# Designing a minibinder for an exposed strand of a DUF5067 protein

An exposed β-strand poses an awkward chemical problem. Water already satisfies its backbone amides and carbonyls, so a binder must replace those hydrogen bonds while accommodating the side chains around them. The site considered here was such a strand, with its neighboring loops, in the DUF5067 domain-containing protein of Fructilactobacillus florum.

Target sequence: MKKRWLSVPIILSSGLLAGCSFVNPGANRQSKSTNQKTTSQPVKASFENNILKTNQATIKITAVKTTRPNQTYPQPIITFIYKTTNNGSTSITPQSTWKKSFNALQQGNQLPTTTLKDPSIPDNNQRQLQSNQSVENATSYQLKNQTDPVTLQATISKSEQPFSDSKQQNLDTITLGSQIYNIKQ

Starting minibinder, 66 residues: ELLQEIKKKDPVYKKMSPELQKKFDEALEQAVKEGKTGSNDQVNVLDGDTWYQFDFKLKKFKKLNQ

Predicted structure:
Amino acid sequence: MKKRWLSVPIILSSGLLAGCSFVNPGANRQSKSTNQKTTSQPVKASFENNILKTNQATIKITAVKTTRPNQTYPQPIITFIYKTTNNGSTSITPQSTWKKSFNALQQGNQLPTTTLKDPSIPDNNQRQLQSNQSVENATSYQLKNQTDPVTLQATISKSEQPFSDSKQQNLDTITLGSQIYNIKQ
Amino acid sequence: ELLQEIKKKDPVYKKMSPELQKKFDEALEQAVKEGKTGSNDQVNVLDGDTWYQFDFKLKKFKKLNQ
Repeated sequence: MKKRWLSVPIILSSGLLAGCSFVNPGANRQSKSTNQKTTSQPVKASFENNILKTNQATIKITAVKTTRPNQTYPQPIITFIYKTTNNGSTSITPQSTWKKSFNALQQGNQLPTTTLKDPSIPDNNQRQLQSNQSVENATSYQLKNQTDPVTLQATISKSEQPFSDSKQQNLDTITLGSQIYNIKQ
Repeated sequence: ELLQEIKKKDPVYKKMSPELQKKFDEALEQAVKEGKTGSNDQVNVLDGDTWYQFDFKLKKFKKLNQ
């Protein structure tokens, strides 16, 4: 047991140790903040094969499930399970990214979102994703019925200022495509 | 090229069970009603654990990996 030597836990605050190792002259340069990988991606946005790809995010749908009515949820529910990846430099959440990207329809009618509490379904709606982070999440909708197909339509907006108000509004939204899911068993 | 002619000749569709074919016919009909038949639209039907897809760009039925 003679490790008295090892009792120098002070190592941790080395700043006291040798007088002052400058916080680092070294960092002075390399902090070149290559931070921004400047990969100006010439990304063409798309929604095909259950994958949405944009400059800001990738959303890969990995499962589509339905829940029949029960005492807790009297309406049938469709749940999309997906993985969201932040392709950009600004923080995003899975819920907000999904909501601005997709409309779900059944028989031409928009479906309202709903909350399904089920421990087998991921819930990371509000998780803040930094650049290149990913997380699995889910979004659920109330169905009108359990037999008609559900259309998931993807769009993006090119304008953050939809304001020139005049006649260009419809030019600021691009439809990327749709995935139609037959949910009948 | 009409969907009916594609179905008659597509080897993947022809090997589907009648029940799976009917599910596809219903989903394809809904896609037509909604105007979702452009080259960026796809129709998906689950059979067991396997997703099958019709791709309006390729005009073909295919089995997806998964």

All structures and changes in binding were computed, not measured.

In the starting model, the binder's first strand, Asp41 to Val45, ran alongside target Ser178 to Asn182. Its third helix reached target Pro149, Thr151 and Lys184, while binder Trp51 rested against target Val64 and Tyr181. Each variant was made from the best design so far and compared with it.

## The third helix and the paired strand

Q30N was expected to give a stronger binder and was carried forward. The shorter amide still met target Pro149, but the binder shifted, and its Lys36 traded contact with target Ser178 for Ile180. The benefit may have come from this resettling, since the contact at position 30 does not explain it.

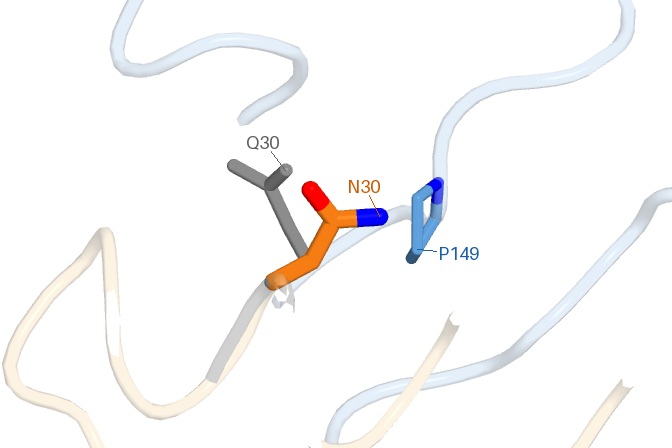
Q30N near target Pro149, with the old binder laid onto the new pose, the old side chain gray, the new one orange and target residues blue. Dashes in these pictures mark polar contacts in a single prediction; the text follows the consensus of the predictions, so the two can differ.

With D41H/K57E, a much weaker binder was predicted. Binder Asp41 had hydrogen-bonded to the backbone of target Ser178, and binder Lys57 had formed a salt bridge with target Glu48. The variant could not be placed reliably. Repulsion between the glutamates is a plausible cause, though the histidine may have contributed.

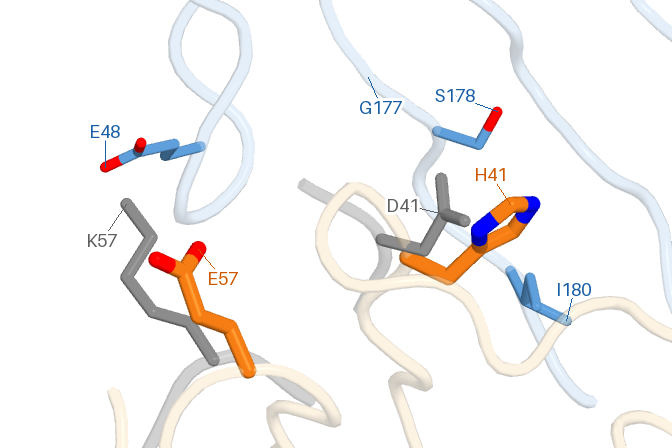
D41H/K57E with target Glu48, Gly177, Ser178 and Ile180.

The Q42L/N44L variant was expected to be a far weaker binder. Both leucines kept the backbone pairing, but neither could reproduce the side-chain hydrogen bonds, which ran from binder Gln42 to target Asn49 and from both amides to target Gln179. The pose moved, and the helix lost its bonds to target Lys184 and Thr151. Backbone pairing and hydrophobic contact apparently could not make up for the polar interactions.

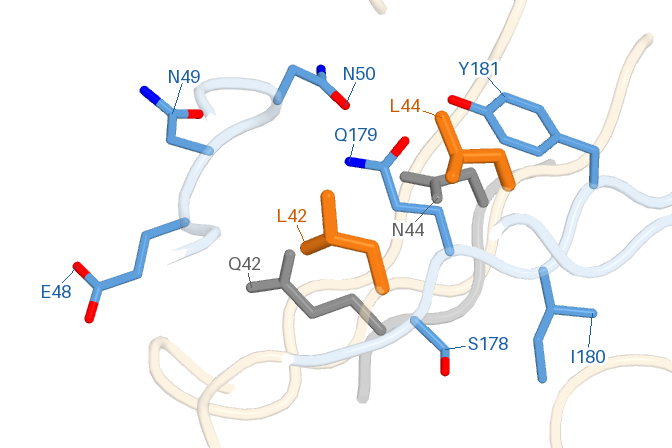
Q42L/N44L among target Glu48 to Asn50 and Ser178 to Tyr181.

For E26K/E34D, the prediction was a weaker binder. Reversing the charge at binder position 26 removed a salt bridge with target Lys184, leaving only a glancing contact with target Asp148. Binder Asp34, a methylene shorter than glutamate, no longer hydrogen-bonded to target Thr151. Either loss could have mattered.

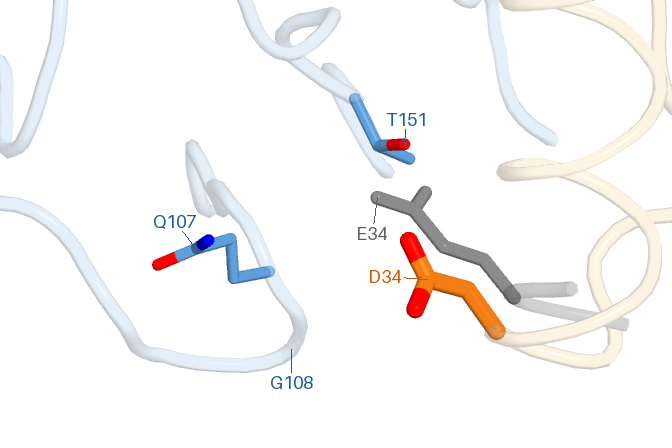
E34D beside target Gln107, Gly108 and Thr151.

N44P alone was expected to make a much weaker binder. Binder Asn44 had paired its backbone with target Ile180 and Asn182 and hydrogen-bonded to target Gln179. Proline touched the strand but made none of these bonds, as fits a residue with neither a backbone NH nor a polar side chain. The binder shifted and lost its salt bridges to target Glu48 and Lys184, probably because the pairing was disturbed.

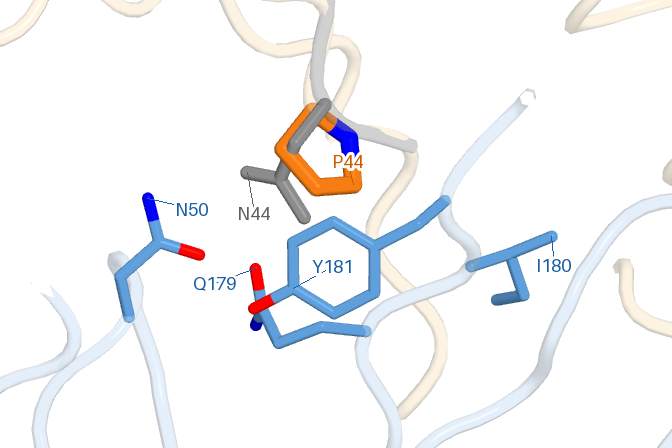
N44P near target Asn50 and Gln179 to Tyr181, with the old binder laid onto the new pose.

## The first strand's flanks and neighbors

N40K/L46F yielded a stronger predicted binder, which became the best design so far. Binder Lys40 preserved the backbone hydrogen bonding to target Ser178 and added contact with target Leu176, a reasonable partner for lysine's hydrocarbon stem. Neither leucine nor phenylalanine at binder position 46 touched the target consistently. The new contact may have helped, but so might an effect of Phe46 within the binder.

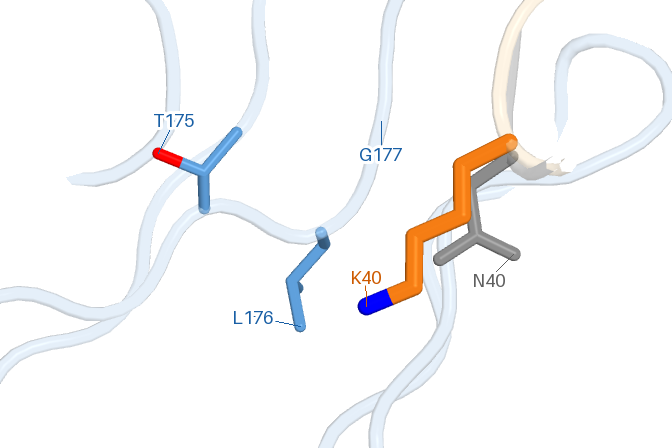
N40K beside target Thr175, Leu176 and Gly177.

A far weaker binder was expected from A27I/Q42A/V45Y/K57N. Binder Ala42 retained backbone pairing but gave up glutamine's hydrogen bonds to target Asn49 and Gln179, and binder Asn57 lost the salt bridge to target Glu48. Hydrogen bonds from binder Lys40 and Gln53 also disappeared. Binder Ile27 and Tyr45 stayed against target Asn182, and binder Ile27 and Phe46 gained contacts, but the polar losses seem to have outweighed these gains.

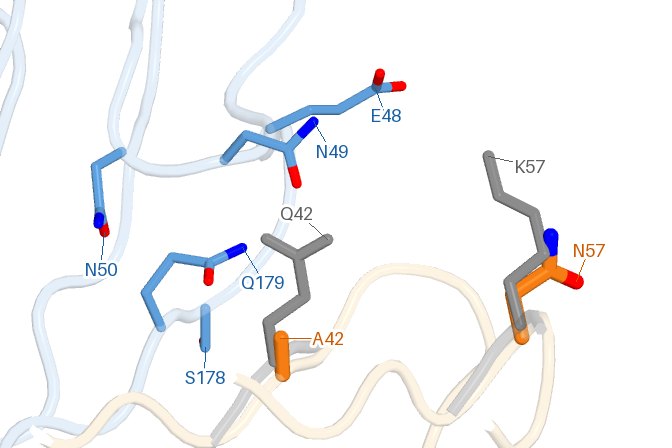
Q42A/K57N with target Glu48 to Asn50, Ser178 and Gln179.

The single replacement A27W was predicted to give a much weaker binder. Binder Ala27 had nestled against target Asn182, whereas tryptophan found no lasting partner. The pose changed, and the helix lost contacts with target Pro149 and Lys184. The indole ring was probably too large for the space.

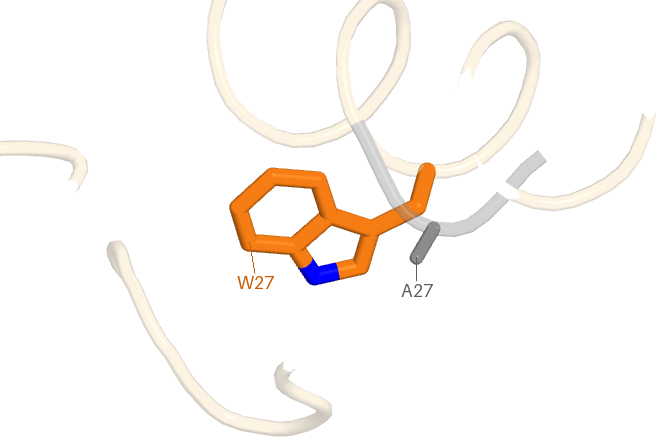
A27W, with the old binder laid onto the new pose.

N30M/K36N/Q42W/N44W was expected to be a far weaker binder. Binder Asn30 and Lys36 had touched target Pro149 and Ile180, respectively, while binder Gln42 and Asn44 both hydrogen-bonded to target Gln179. No dependable arrangement emerged for the variant. Bulky rings in place of the strand's amides are likely culprits, although no replacement was isolated.

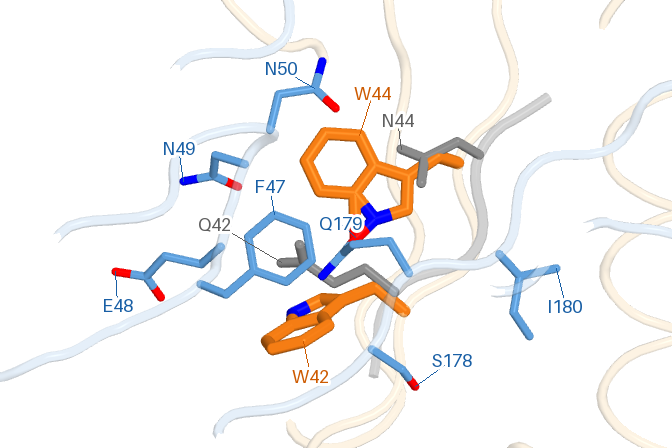
Q42W/N44W amid target Phe47 to Asn50 and Ser178 to Ile180.

For E34Q/Q42T, the expectation was a much weaker binder. Binder Glu34 had only brushed target Gln107 and Thr151 at this stage, whereas binder Gln42 had linked target Asn49 and Gln179. The variant's position was uncertain, but threonine may simply be too short to span that gap.

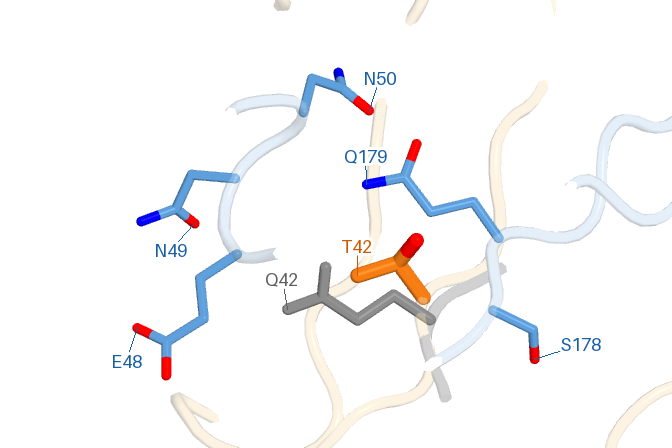
Q42T near target Glu48 to Asn50, Ser178 and Gln179.

## The polar rim of the interface

K23Y/D41N was predicted to make a weaker binder. Binder Lys23 had hydrogen-bonded to the backbone of target Gln185, while tyrosine only grazed target Asn182 and Gln185. Binder Asn41 formed hydrogen bonds with target Ser178, which the aspartate had touched only lightly in this design. That pattern points toward position 23 as the cost, without proving it.

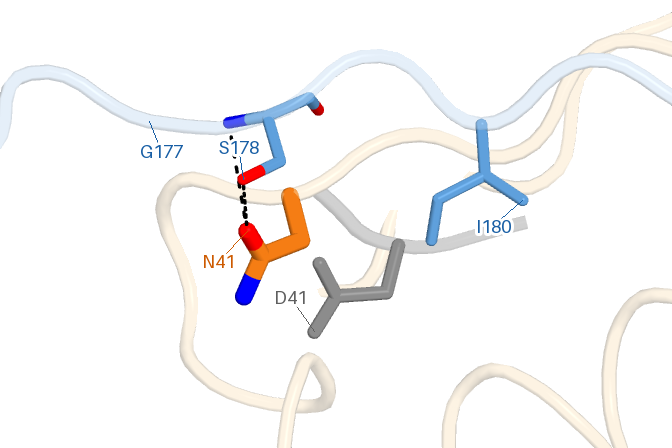
D41N beside target Gly177, Ser178 and Ile180.

The N30D/Q53E variant was expected to be a much weaker binder. Binder Asn30 had lain against target Pro149, and binder Gln53 had hydrogen-bonded to target Gln179. The new complex was too uncertain to interpret. Both replacements preserved shape but exchanged a hydrogen-bond donor for a negative charge, which may have been costly to shield from water.

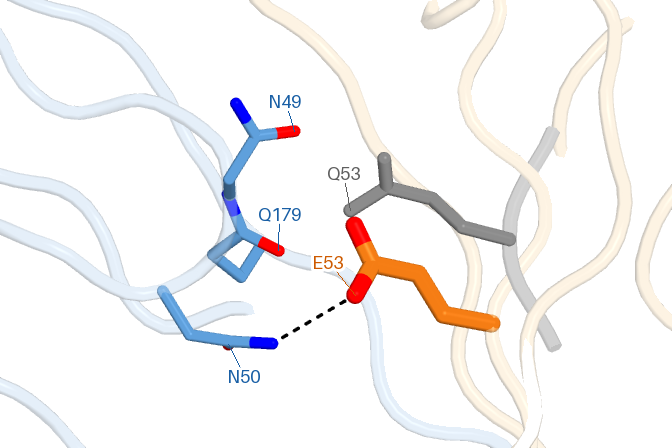
Q53E with target Asn49, Asn50 and Gln179.

With N30K/K40G/Q53M/K62M came a far weaker predicted binder. The original residues had contacted target Pro149, Leu176, Gln179 and Asn49, respectively, and the variant had no trustworthy placement. Glycine may have loosened the loop, and the methionines could not readily replace the hydrogen bonds of binder Gln53 and Lys62. These effects cannot be separated.

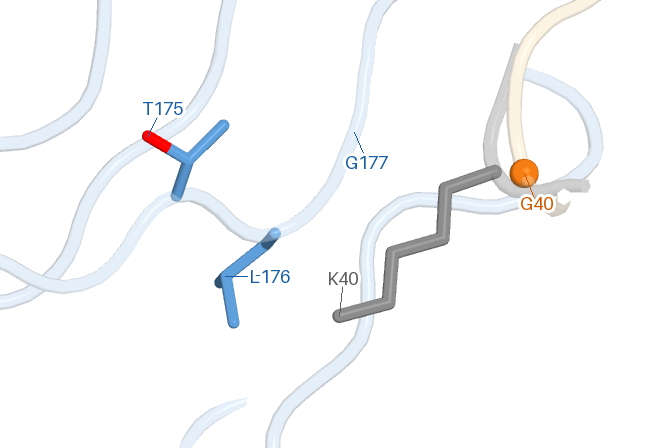
K40G near target Thr175 to Gly177, with the variant laid onto the earlier design's pose.

V12L/K22E/N30Q/N65D was expected to be a stronger binder, and all four replacements were kept. Binder position 30 returned to glutamine and still met target Pro149, while the other three positions had no persistent target contact before or after. Elsewhere, binder Lys23 gained contact with target Asn182 and a hydrogen bond to the backbone of target Lys184, and binder Gln42 reached target Glu48. The benefit may have been indirect, and its source is unclear.

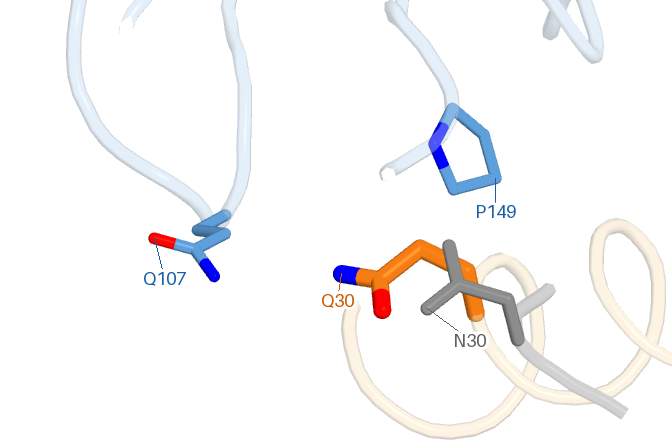
N30Q beside target Gln107 and Pro149.

D41T left predicted binding about the same and was not adopted. Binder position 41 exchanged a hydrogen bond to the backbone of target Ser178 for contact with target Ile180, while binder Lys23, Glu34 and Lys40 each lost an interaction. Threonine's methyl group suits a nonpolar neighbor, which may have offset those losses.

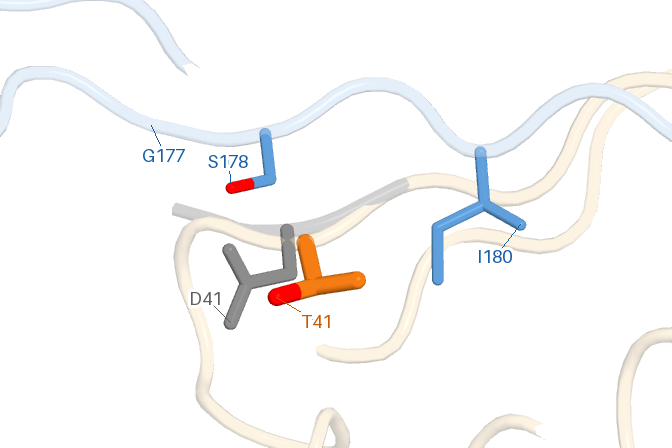
D41T with target Gly177, Ser178 and Ile180.

## The whole interface

The best design overall differed from the start by V12L/K22E/N40K/L46F/N65D, position 30 having changed and changed back. It was expected to be a much stronger binder than the starting design, and its interface was modelled with confidence.

Final sequence: ELLQEIKKKDPLYKKMSPELQEKFDEALEQAVKEGKTGSKDQVNVFDGDTWYQFDFKLKKFKKLDQ

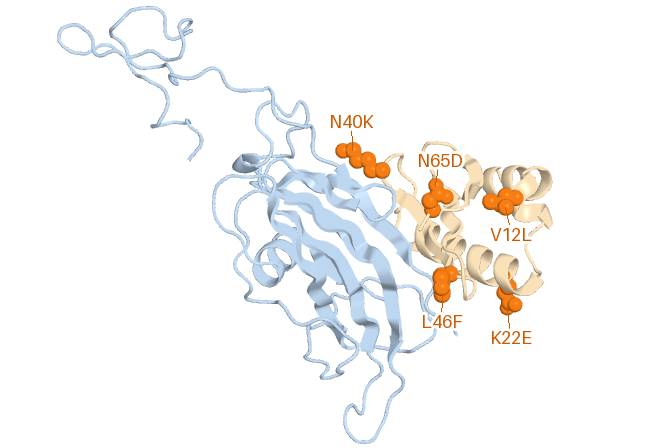
The final complex, with the target pale blue, the binder pale orange and side chains that differ from the start as orange spheres.

The predictions favored a binder strand paired with target Ser178 to Asn182, carrying the amides Gln42 and Asn44 to hydrogen-bond around target Asn49 and Gln179, with support from binder Gln53 and Lys62. They also favored complementary charges, with binder Glu26 facing target Lys184 and binder Lys57 facing target Glu48. On the binder, a small residue suited position 27, a neutral amide position 30, and lysine positions 23 and 40, while position 41 accepted aspartate or threonine.

The clearest things to avoid were proline at binder position 44 and tryptophan at 27, each tested alone. With less certainty, because the replacements came in groups, the predictions also disfavored shortening Gln42, making the strand's amides hydrophobic, reversing the salt-bridge charges, and placing acids at binder positions 30 and 53.